# Shaping a minibinder against an FeS assembly SUF system protein

The target was an FeS assembly SUF system protein from Bacteroidota: METDEDALAEVVIDKIKLVYDPEIPLNVYDLGLIYRVDINNYDVAITMTLTNPACPSGSEIAGAVKRVIEDIPGVRSTTVRVTFDPPYSPEMMSDAARLELGLL

The starting design was a 70-residue helical minibinder: SRRASIKRKALKQRRILRKKAPGNPEAAELVDDLNDFIDEVDKYGDGDDVSDLERELERLRRDFVRILLQ

In silico complex, binder last:
């Protein structure tokens, strides 16, 4: 692996891509829900949003993100913060997501 | 071709919306609109001006995104 931090970041992103939105057939990373991934000494902090502040599945999605990261060997702690600043916009989708949805 | 790209996008949007249509009348209505649109696209020949189709697809796209992100 390159550096420990770089290697961990790659694994964290790969794990987040396993978490899907229950209503949209896209993983939460390609949907653009992940605003920041902060890694410091094997402590992982995620800042993310939801497509809708009234989303009933919001706590479930955030919980799934936390769980997939906690399963990474060596991770000491994982925190996930949900924010709506900035509010989600469809422009935050990756090009791959846009292509998959027929928007590109 | 531009026509082929238009049809590909509409087909993908229709496929996704069909999964939401059970229990969602707004999604079901948009599926019907996409069916009509896809039939209209098929009436164009290669080399025809597709500007009208592109404008209609953009209108459908806005509804698609709104329904998808409910």
């Amino acid at each position: 692996m390159e550096t420990d931090e770089d290697a961990l970041a790659e694994v964290v992103i790969d794990k987040i891509k396993l978490v899907y939105d229950p209503e949209i057939p896209l993983n939460v990373y390609d949907l653009g829900l992940i605003y920041r991934v902060d890694i410091n000494n094997y402590d992982v902090a995620i800042t993310m949003t939801l497509t809708n502040p009234a989303c009933p599945s919001g706590s479930e999605i955030a919980g799934a993100v936390k769980r997939v990261i906690e399963d990474i060997p060596g991770v000491r702690s994982t925190t996930v913060r949900v924010t709506f600043d900035p509010p989600y916009s469809p422009e935050m989708m990756s090009d791959a997501a846009r292509l998959e949805l027929g928007l590109l | 071709s531009r026509r082929a790209s238009i049809k590909r996008k509409a087909l993908k949007q229709r496929r996704i919306l069909r999964k939401k249509a059970p229990g969602n009348p707004e999604a079901a209505e948009l599926v019907d609109d996409l069916n009509d649109f896809i039939d209209e696209v098929d009436k164009y020949g290669d080399g025809d001006d597709v500007s009208d189709l592109e404008r209609e697809l953009e209108r459908l796209r806005r509804d698609f995104v709104r329904i998808l992100l409910q």

The site centered on the target's leucine-rich C-terminal stretch, Leu99 to Leu104, and nearby residues including Glu23, Ile24, Pro25, Thr51, Tyr88 and Pro90. The binder faced it with helices 1 and 3. All structures here were modeled, and every effect on binding is an estimate that no experiment has tested.

## 1. R8F and L69Y

The binder's Arg8 hydrogen-bonded to the target's Leu104 backbone, while Leu69 packed against the target's Thr51, Tyr88 and Pro90. For this binder, R8F with L69Y was predicted to hinder binding severely. No reliable pose emerged, and the effects of the two new rings could not be separated.

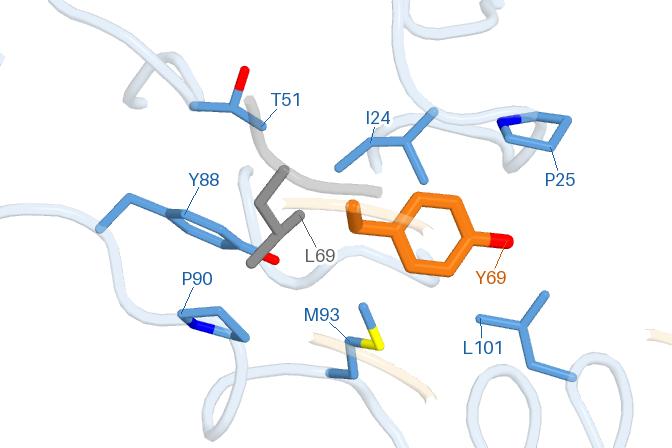
L69Y near Thr51, Tyr88 and Pro90, with the old side chain gray, the new one orange and target residues blue. These views use one predicted model apiece and draw its polar contacts as dashes; the text goes by what most predictions agree on, which may be fewer bonds.

## 2. F64M and Q70L

The binder's Phe64 lay against the target's Leu101 and Leu103, and its terminal Gln70 grazed Asn52. Predicted binding after F64M and Q70L was on par with that of the starting design. The pose changed, however: Met64 met Pro25, while Leu70 reached Pro90 and Leu103. New hydrophobic contacts may have offset those lost.

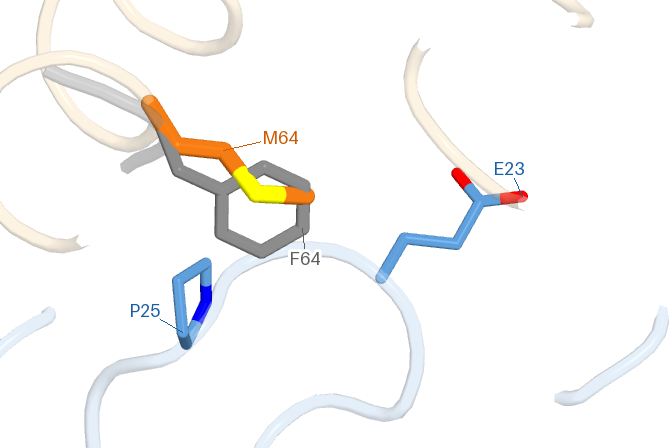
F64M near the target's Glu23 and Pro25, with the old binder laid onto the new pose.

## 3. R8H

This mutation replaced only Arg8, the binder's link to the target's Leu104 backbone. The R8H mutant was expected to bind less avidly than the starting design. His8 made no lasting contact, although the binder's Leu69 gained one with Met93. A ring may have suited position 8 poorly, but the contacts did not settle the cause.

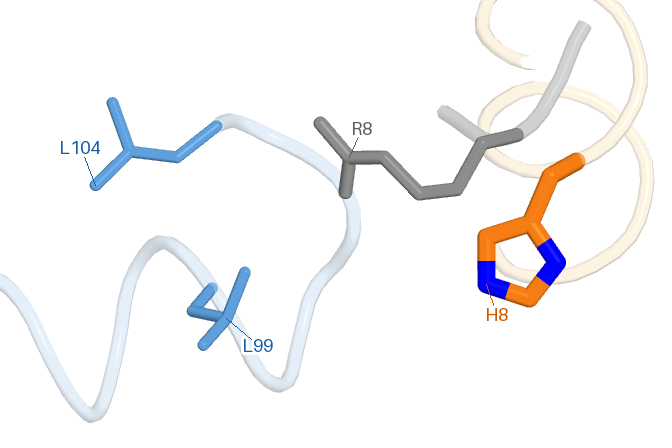
R8H near the target's Leu99 and Leu104.

## 4. K12Y and K20R

The binder's Lys12 hydrogen-bonded to the target's Leu99 backbone and packed on Gly102, while Lys20 formed a salt bridge with Glu23. In the model, the K12Y/K20R variant looked like a far worse binder than the starting design. It found no dependable pose. Arginine preserves the positive charge, making tyrosine the likelier culprit, though neither mutation was isolated.

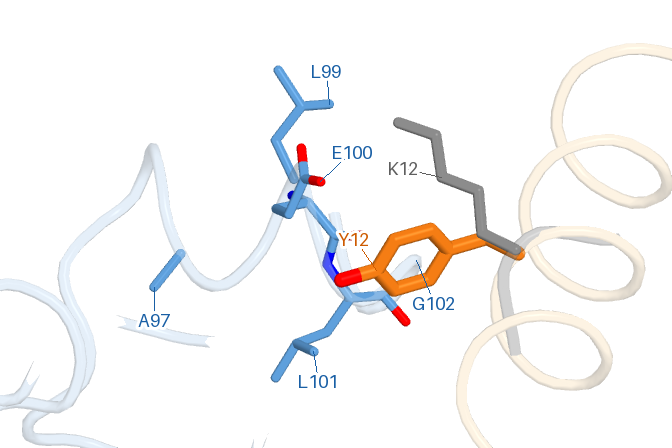
K12Y near the target's Leu99 and Gly102, with the variant laid onto the earlier design's pose.

## 5. Q13S

The binder's Gln13 hydrogen-bonded to the target's Gly102 backbone. The complex bearing Q13S was predicted to be looser than the starting one. Ser13 bonded to the Leu101 backbone instead, and the binder's Arg61 gained a bond to the Leu103 backbone. These apparently did not replace what glutamine's longer reach had provided.

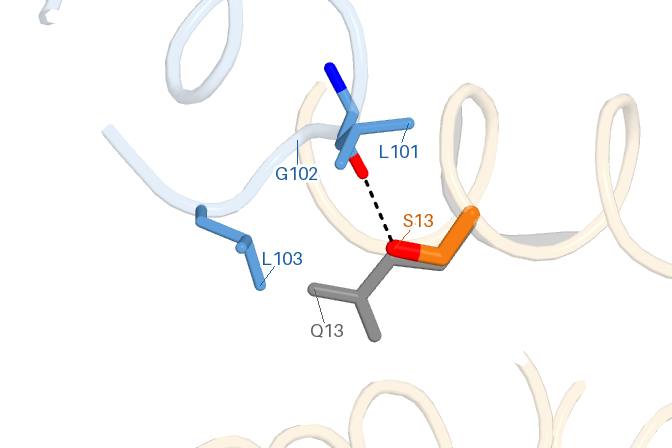
Q13S beside the target's Leu101, Gly102 and Leu103.

## 6. K12Y and F64Y

Tyrosines replaced the binder's Lys12, which touched the target's Leu99 and Gly102, and Phe64, which touched Leu101 and Leu103. Together they were predicted to hinder binding greatly, and the starting design remained the best. No credible pose formed. K12Y had now appeared in two such pairs, although a hydroxyl at position 64 could also have been costly among leucines.

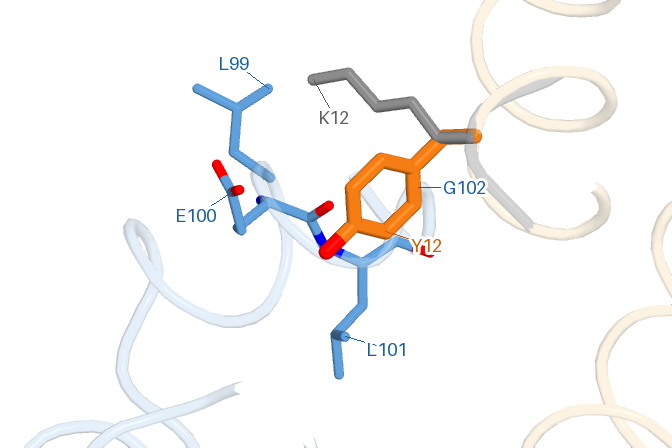
K12Y near the target's Leu99 and Gly102, with this variant superposed on the earlier design's pose.

## 7. I16V

The binder's Ile16, on helix 1, packed against the target's Pro25 and Leu101. Computed binding after I16V was better than that of the starting design, and the mutation was kept. Val16 retained both contacts, while the binder's Arg15 gained a salt bridge and a backbone hydrogen bond with Glu100. Removing one methyl group may have let the helix settle closer.

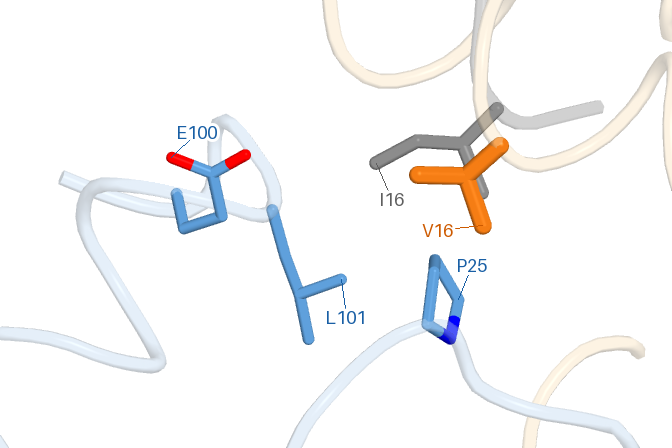
I16V with the target's Pro25, Glu100 and Leu101.

## 8. L69F

The binder's Leu69, at the end of helix 3, touched the target's Thr51, Tyr88 and Pro90. The L69F mutant was expected to bind more avidly than the best design so far, and was carried forward. Phe69 kept those partners and added Ile24, Leu31 and Met93. Its broad ring probably filled a largely hydrophobic pocket that leucine had only partly occupied.

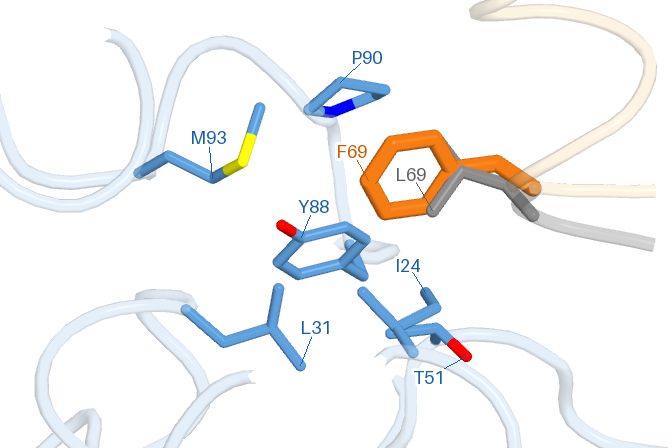
L69F among the target's Ile24, Leu31, Thr51, Tyr88, Pro90 and Met93.

## 9. R61L and F64W

On the binder's helix 3, Arg61 packed on the target's Leu103, and Phe64 on Leu101 and Leu103. The R61L/F64W variant looked, computationally, like a much worse binder than the best design so far. Its placement was uncertain, and either mutation could have been responsible.

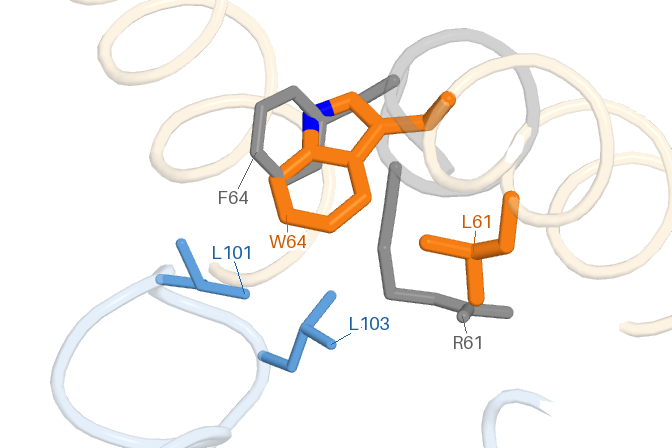
R61L and F64W near the target's Leu101 and Leu103.

## 10. R61L

Here only the binder's Arg61, lying against the target's Leu103, was replaced. The complex bearing R61L was predicted to be far looser than with the best design so far. Leu61 still touched Leu103, but the binder's Gln13 lost its packing on Gly102. The branched side chain may have nudged the target's tail, though so small a contact change hardly explained so large a penalty.

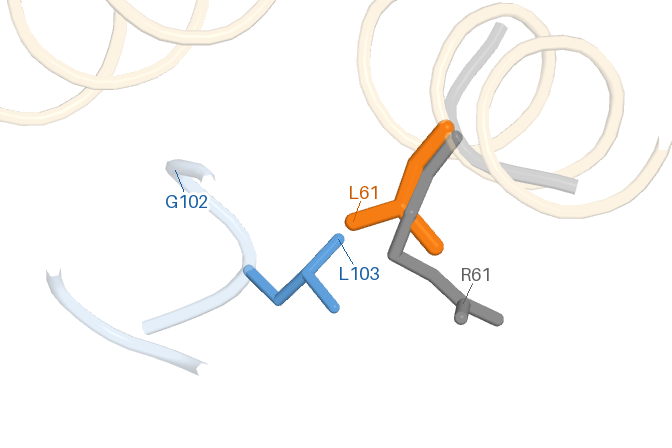
R61L beside the target's Gly102 and Leu103.

## 11. F64W

This variant changed only the binder's Phe64, which rested on the target's Leu101 and Leu103. For this binder, F64W was predicted to hinder binding sharply. Trp64 kept both partners, but its neighbors lost contacts: Val65 with Leu103, Leu68 with Leu101, and Phe69 with Leu31. The larger ring probably propped helix 3 away from the target.

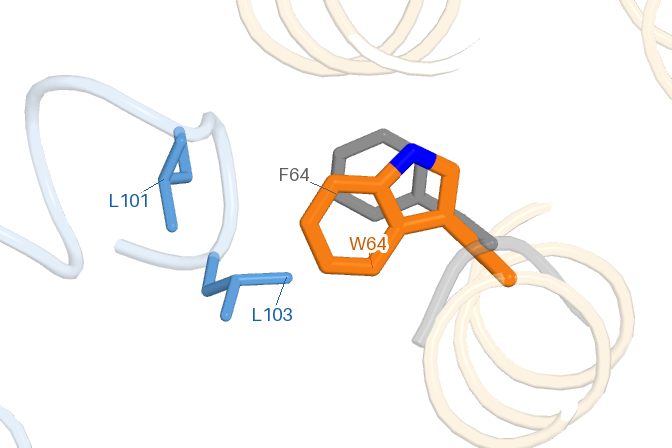
F64W against the target's Leu101 and Leu103.

## 12. R8S

Serine replaced the binder's Arg8, the hydrogen-bond partner of the target's Leu104 backbone. Modeled binding after R8S was on par with that of the best design so far, and arginine stayed. Ser8 made no persistent contact, and Gln13 lost its packing on Gly102. The Leu104 bond therefore seemed dispensable, so its loss alone was unlikely to explain the histidine result.

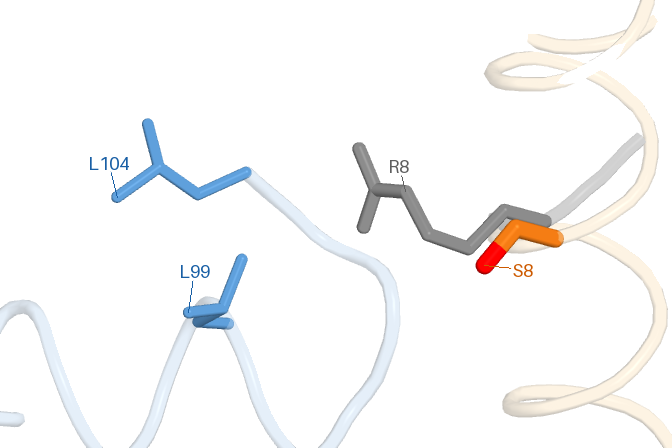
R8S near the target's Leu99 and Leu104.

## 13. R61S and V65L

The binder's Arg61 touched the target's Leu103, and Val65 touched Pro90 and Leu103. The R61S/V65L mutant was expected to bind more avidly than the best design so far, and both mutations were kept. Ser61 only brushed Leu103, while Leu65 packed on it but no longer on Pro90. Moving bulk one helical turn along may have seated Leu103 better, but neither mutation could be credited alone.

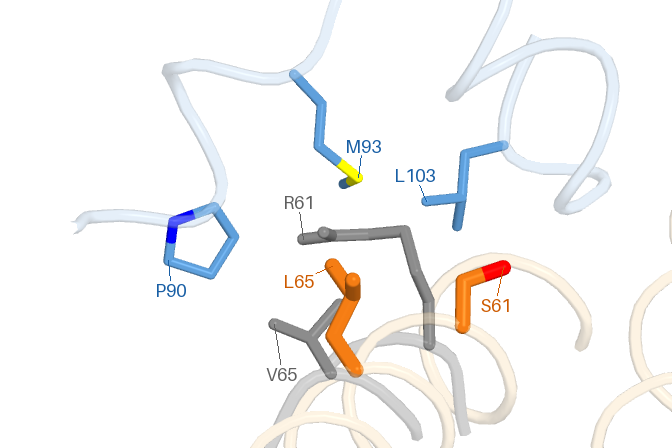
R61S and V65L near the target's Pro90, Met93 and Leu103.

## 14. K9I

The binder's Lys9 lay against the target's Gly102 and Leu104. In the model, the K9I variant looked like a far worse binder than the best design so far. No trustworthy pose remained. Isoleucine is uncharged and branches next to the backbone, so it may have been a poor substitute for lysine's slender, flexible chain.

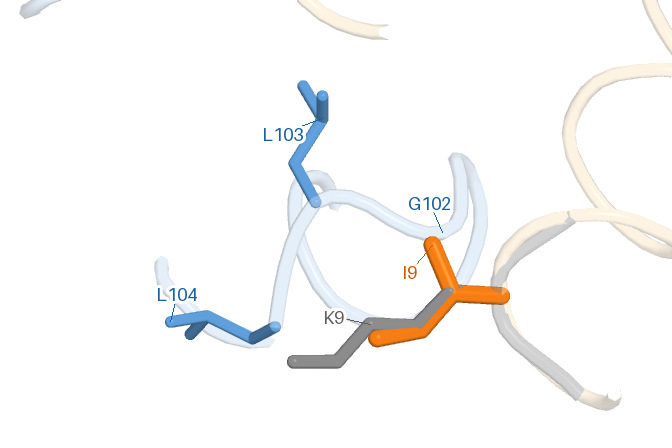
K9I near the target's Gly102, Leu103 and Leu104, with the variant laid onto the earlier design's pose.

## 15. K9L

Leucine next replaced the binder's Lys9 beside the target's Gly102 and Leu104. The complex bearing K9L was predicted to be looser than with the best design so far. Leu9 preserved both contacts, so these did not explain the decline. Lysine's positive charge may have mattered near the target's C-terminal carboxylate.

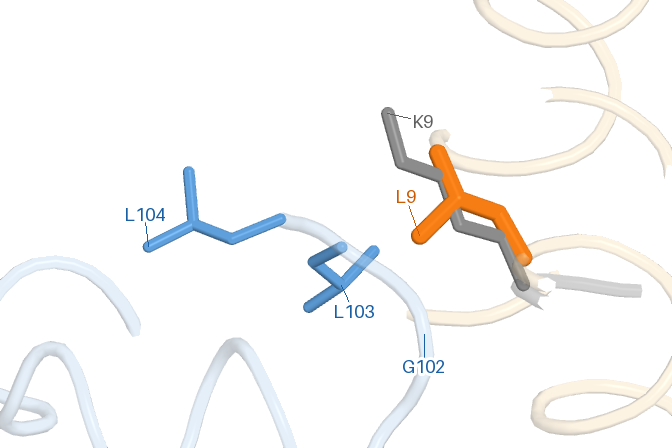
K9L beside the target's Gly102, Leu103 and Leu104.

## 16. K9E

This mutation reversed the charge of the binder's Lys9, which packed on the target's Gly102 and Leu104. For this binder, K9E was predicted to hinder binding severely. The model could not place it with confidence. Glutamate was plausibly repelled by the terminal carboxylate and nearby backbone oxygens.

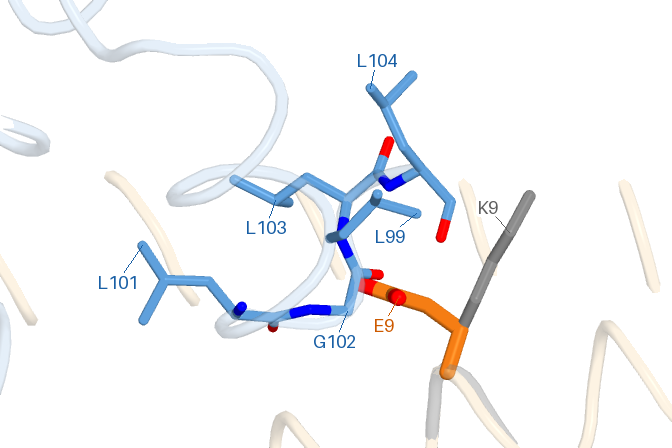
K9E near the target's Gly102 and Leu104, with the variant laid onto the earlier design's pose.

## 17. Q13E

The binder's Gln13 both packed on the target's Gly102 and hydrogen-bonded to its backbone. Predicted binding after Q13E was far worse than that of the best design so far. No convincing pose was found. Glutamate resembles glutamine in shape, but it carries a negative charge and cannot donate a hydrogen bond to a carbonyl, which probably accounted for the loss.

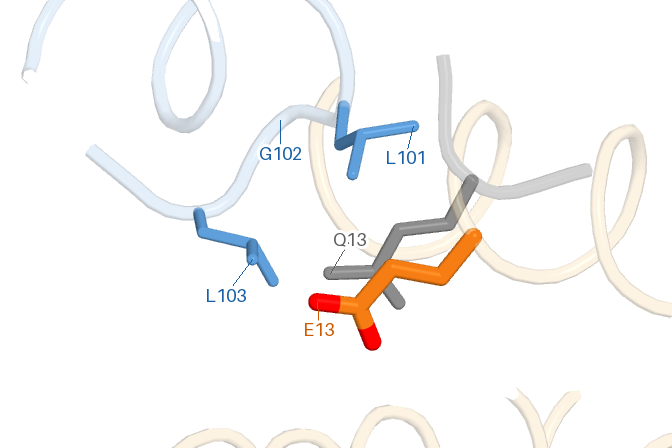
Q13E near the target's Leu101, Gly102 and Leu103.

## 18. Q70E

The binder's Gln70, just beyond helix 3, made only glancing contact with the target's Asn52. The Q70E mutant was expected to bind about as well as the best design so far, and was not adopted. Glu70 had no steady partner, suggesting that it lay too far out for its charge to matter.

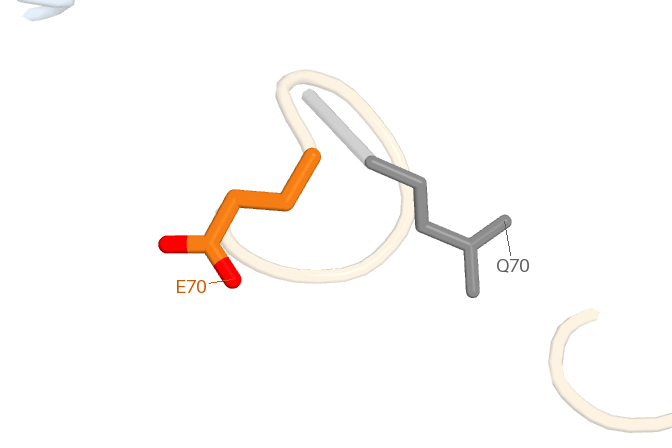
Q70E, with no target residue close enough to be drawn.

## What this target wants from a binder

The best design overall carried I16V, R61S, V65L and L69F, and was predicted to bind far better than the start, with a confidently modeled interface.

Its sequence was: SRRASIKRKALKQRRVLRKKAPGNPEAAELVDDLNDFIDEVDKYGDGDDVSDLERELERLSRDFLRILFQ

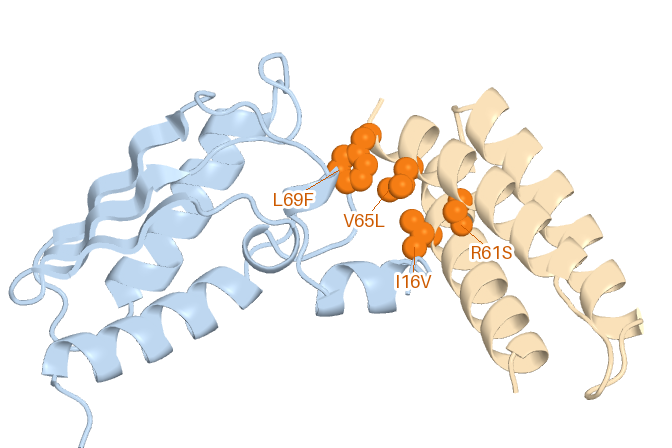
The final complex, with the target pale blue, the binder pale orange and the side chains that differ from the start as orange spheres.

On the binder's helix 1, the predictions favored long polar side chains along the target's tail: Lys9 against Gly102 and Leu104, Gln13 bonding to the Gly102 backbone and, less directly tested, Lys12 bonding to the Leu99 backbone. Compact Val16 suited Pro25 and Leu101, flanked by salt bridges from Arg15 to Glu100 and from Lys20 to Glu23.

On helix 3, they favored hydrophobic side chains of the right size: Phe64 on the target's Leu101 and Leu103, Leu65 on Leu103 in combination with a small Ser61, and Phe69 in the pocket lined by Ile24, Leu31, Thr51, Tyr88, Pro90 and Met93. Leu68, never varied, covered Ile24 and Leu101.

The predictions argued against glutamate at binder positions 9 and 13, branched hydrophobic residues at 9, serine at 13, histidine at 8, leucine at 61, tryptophan at 64 and, tentatively, tyrosine at 12. Serine at 8 and glutamate at 70 were tolerated without gain.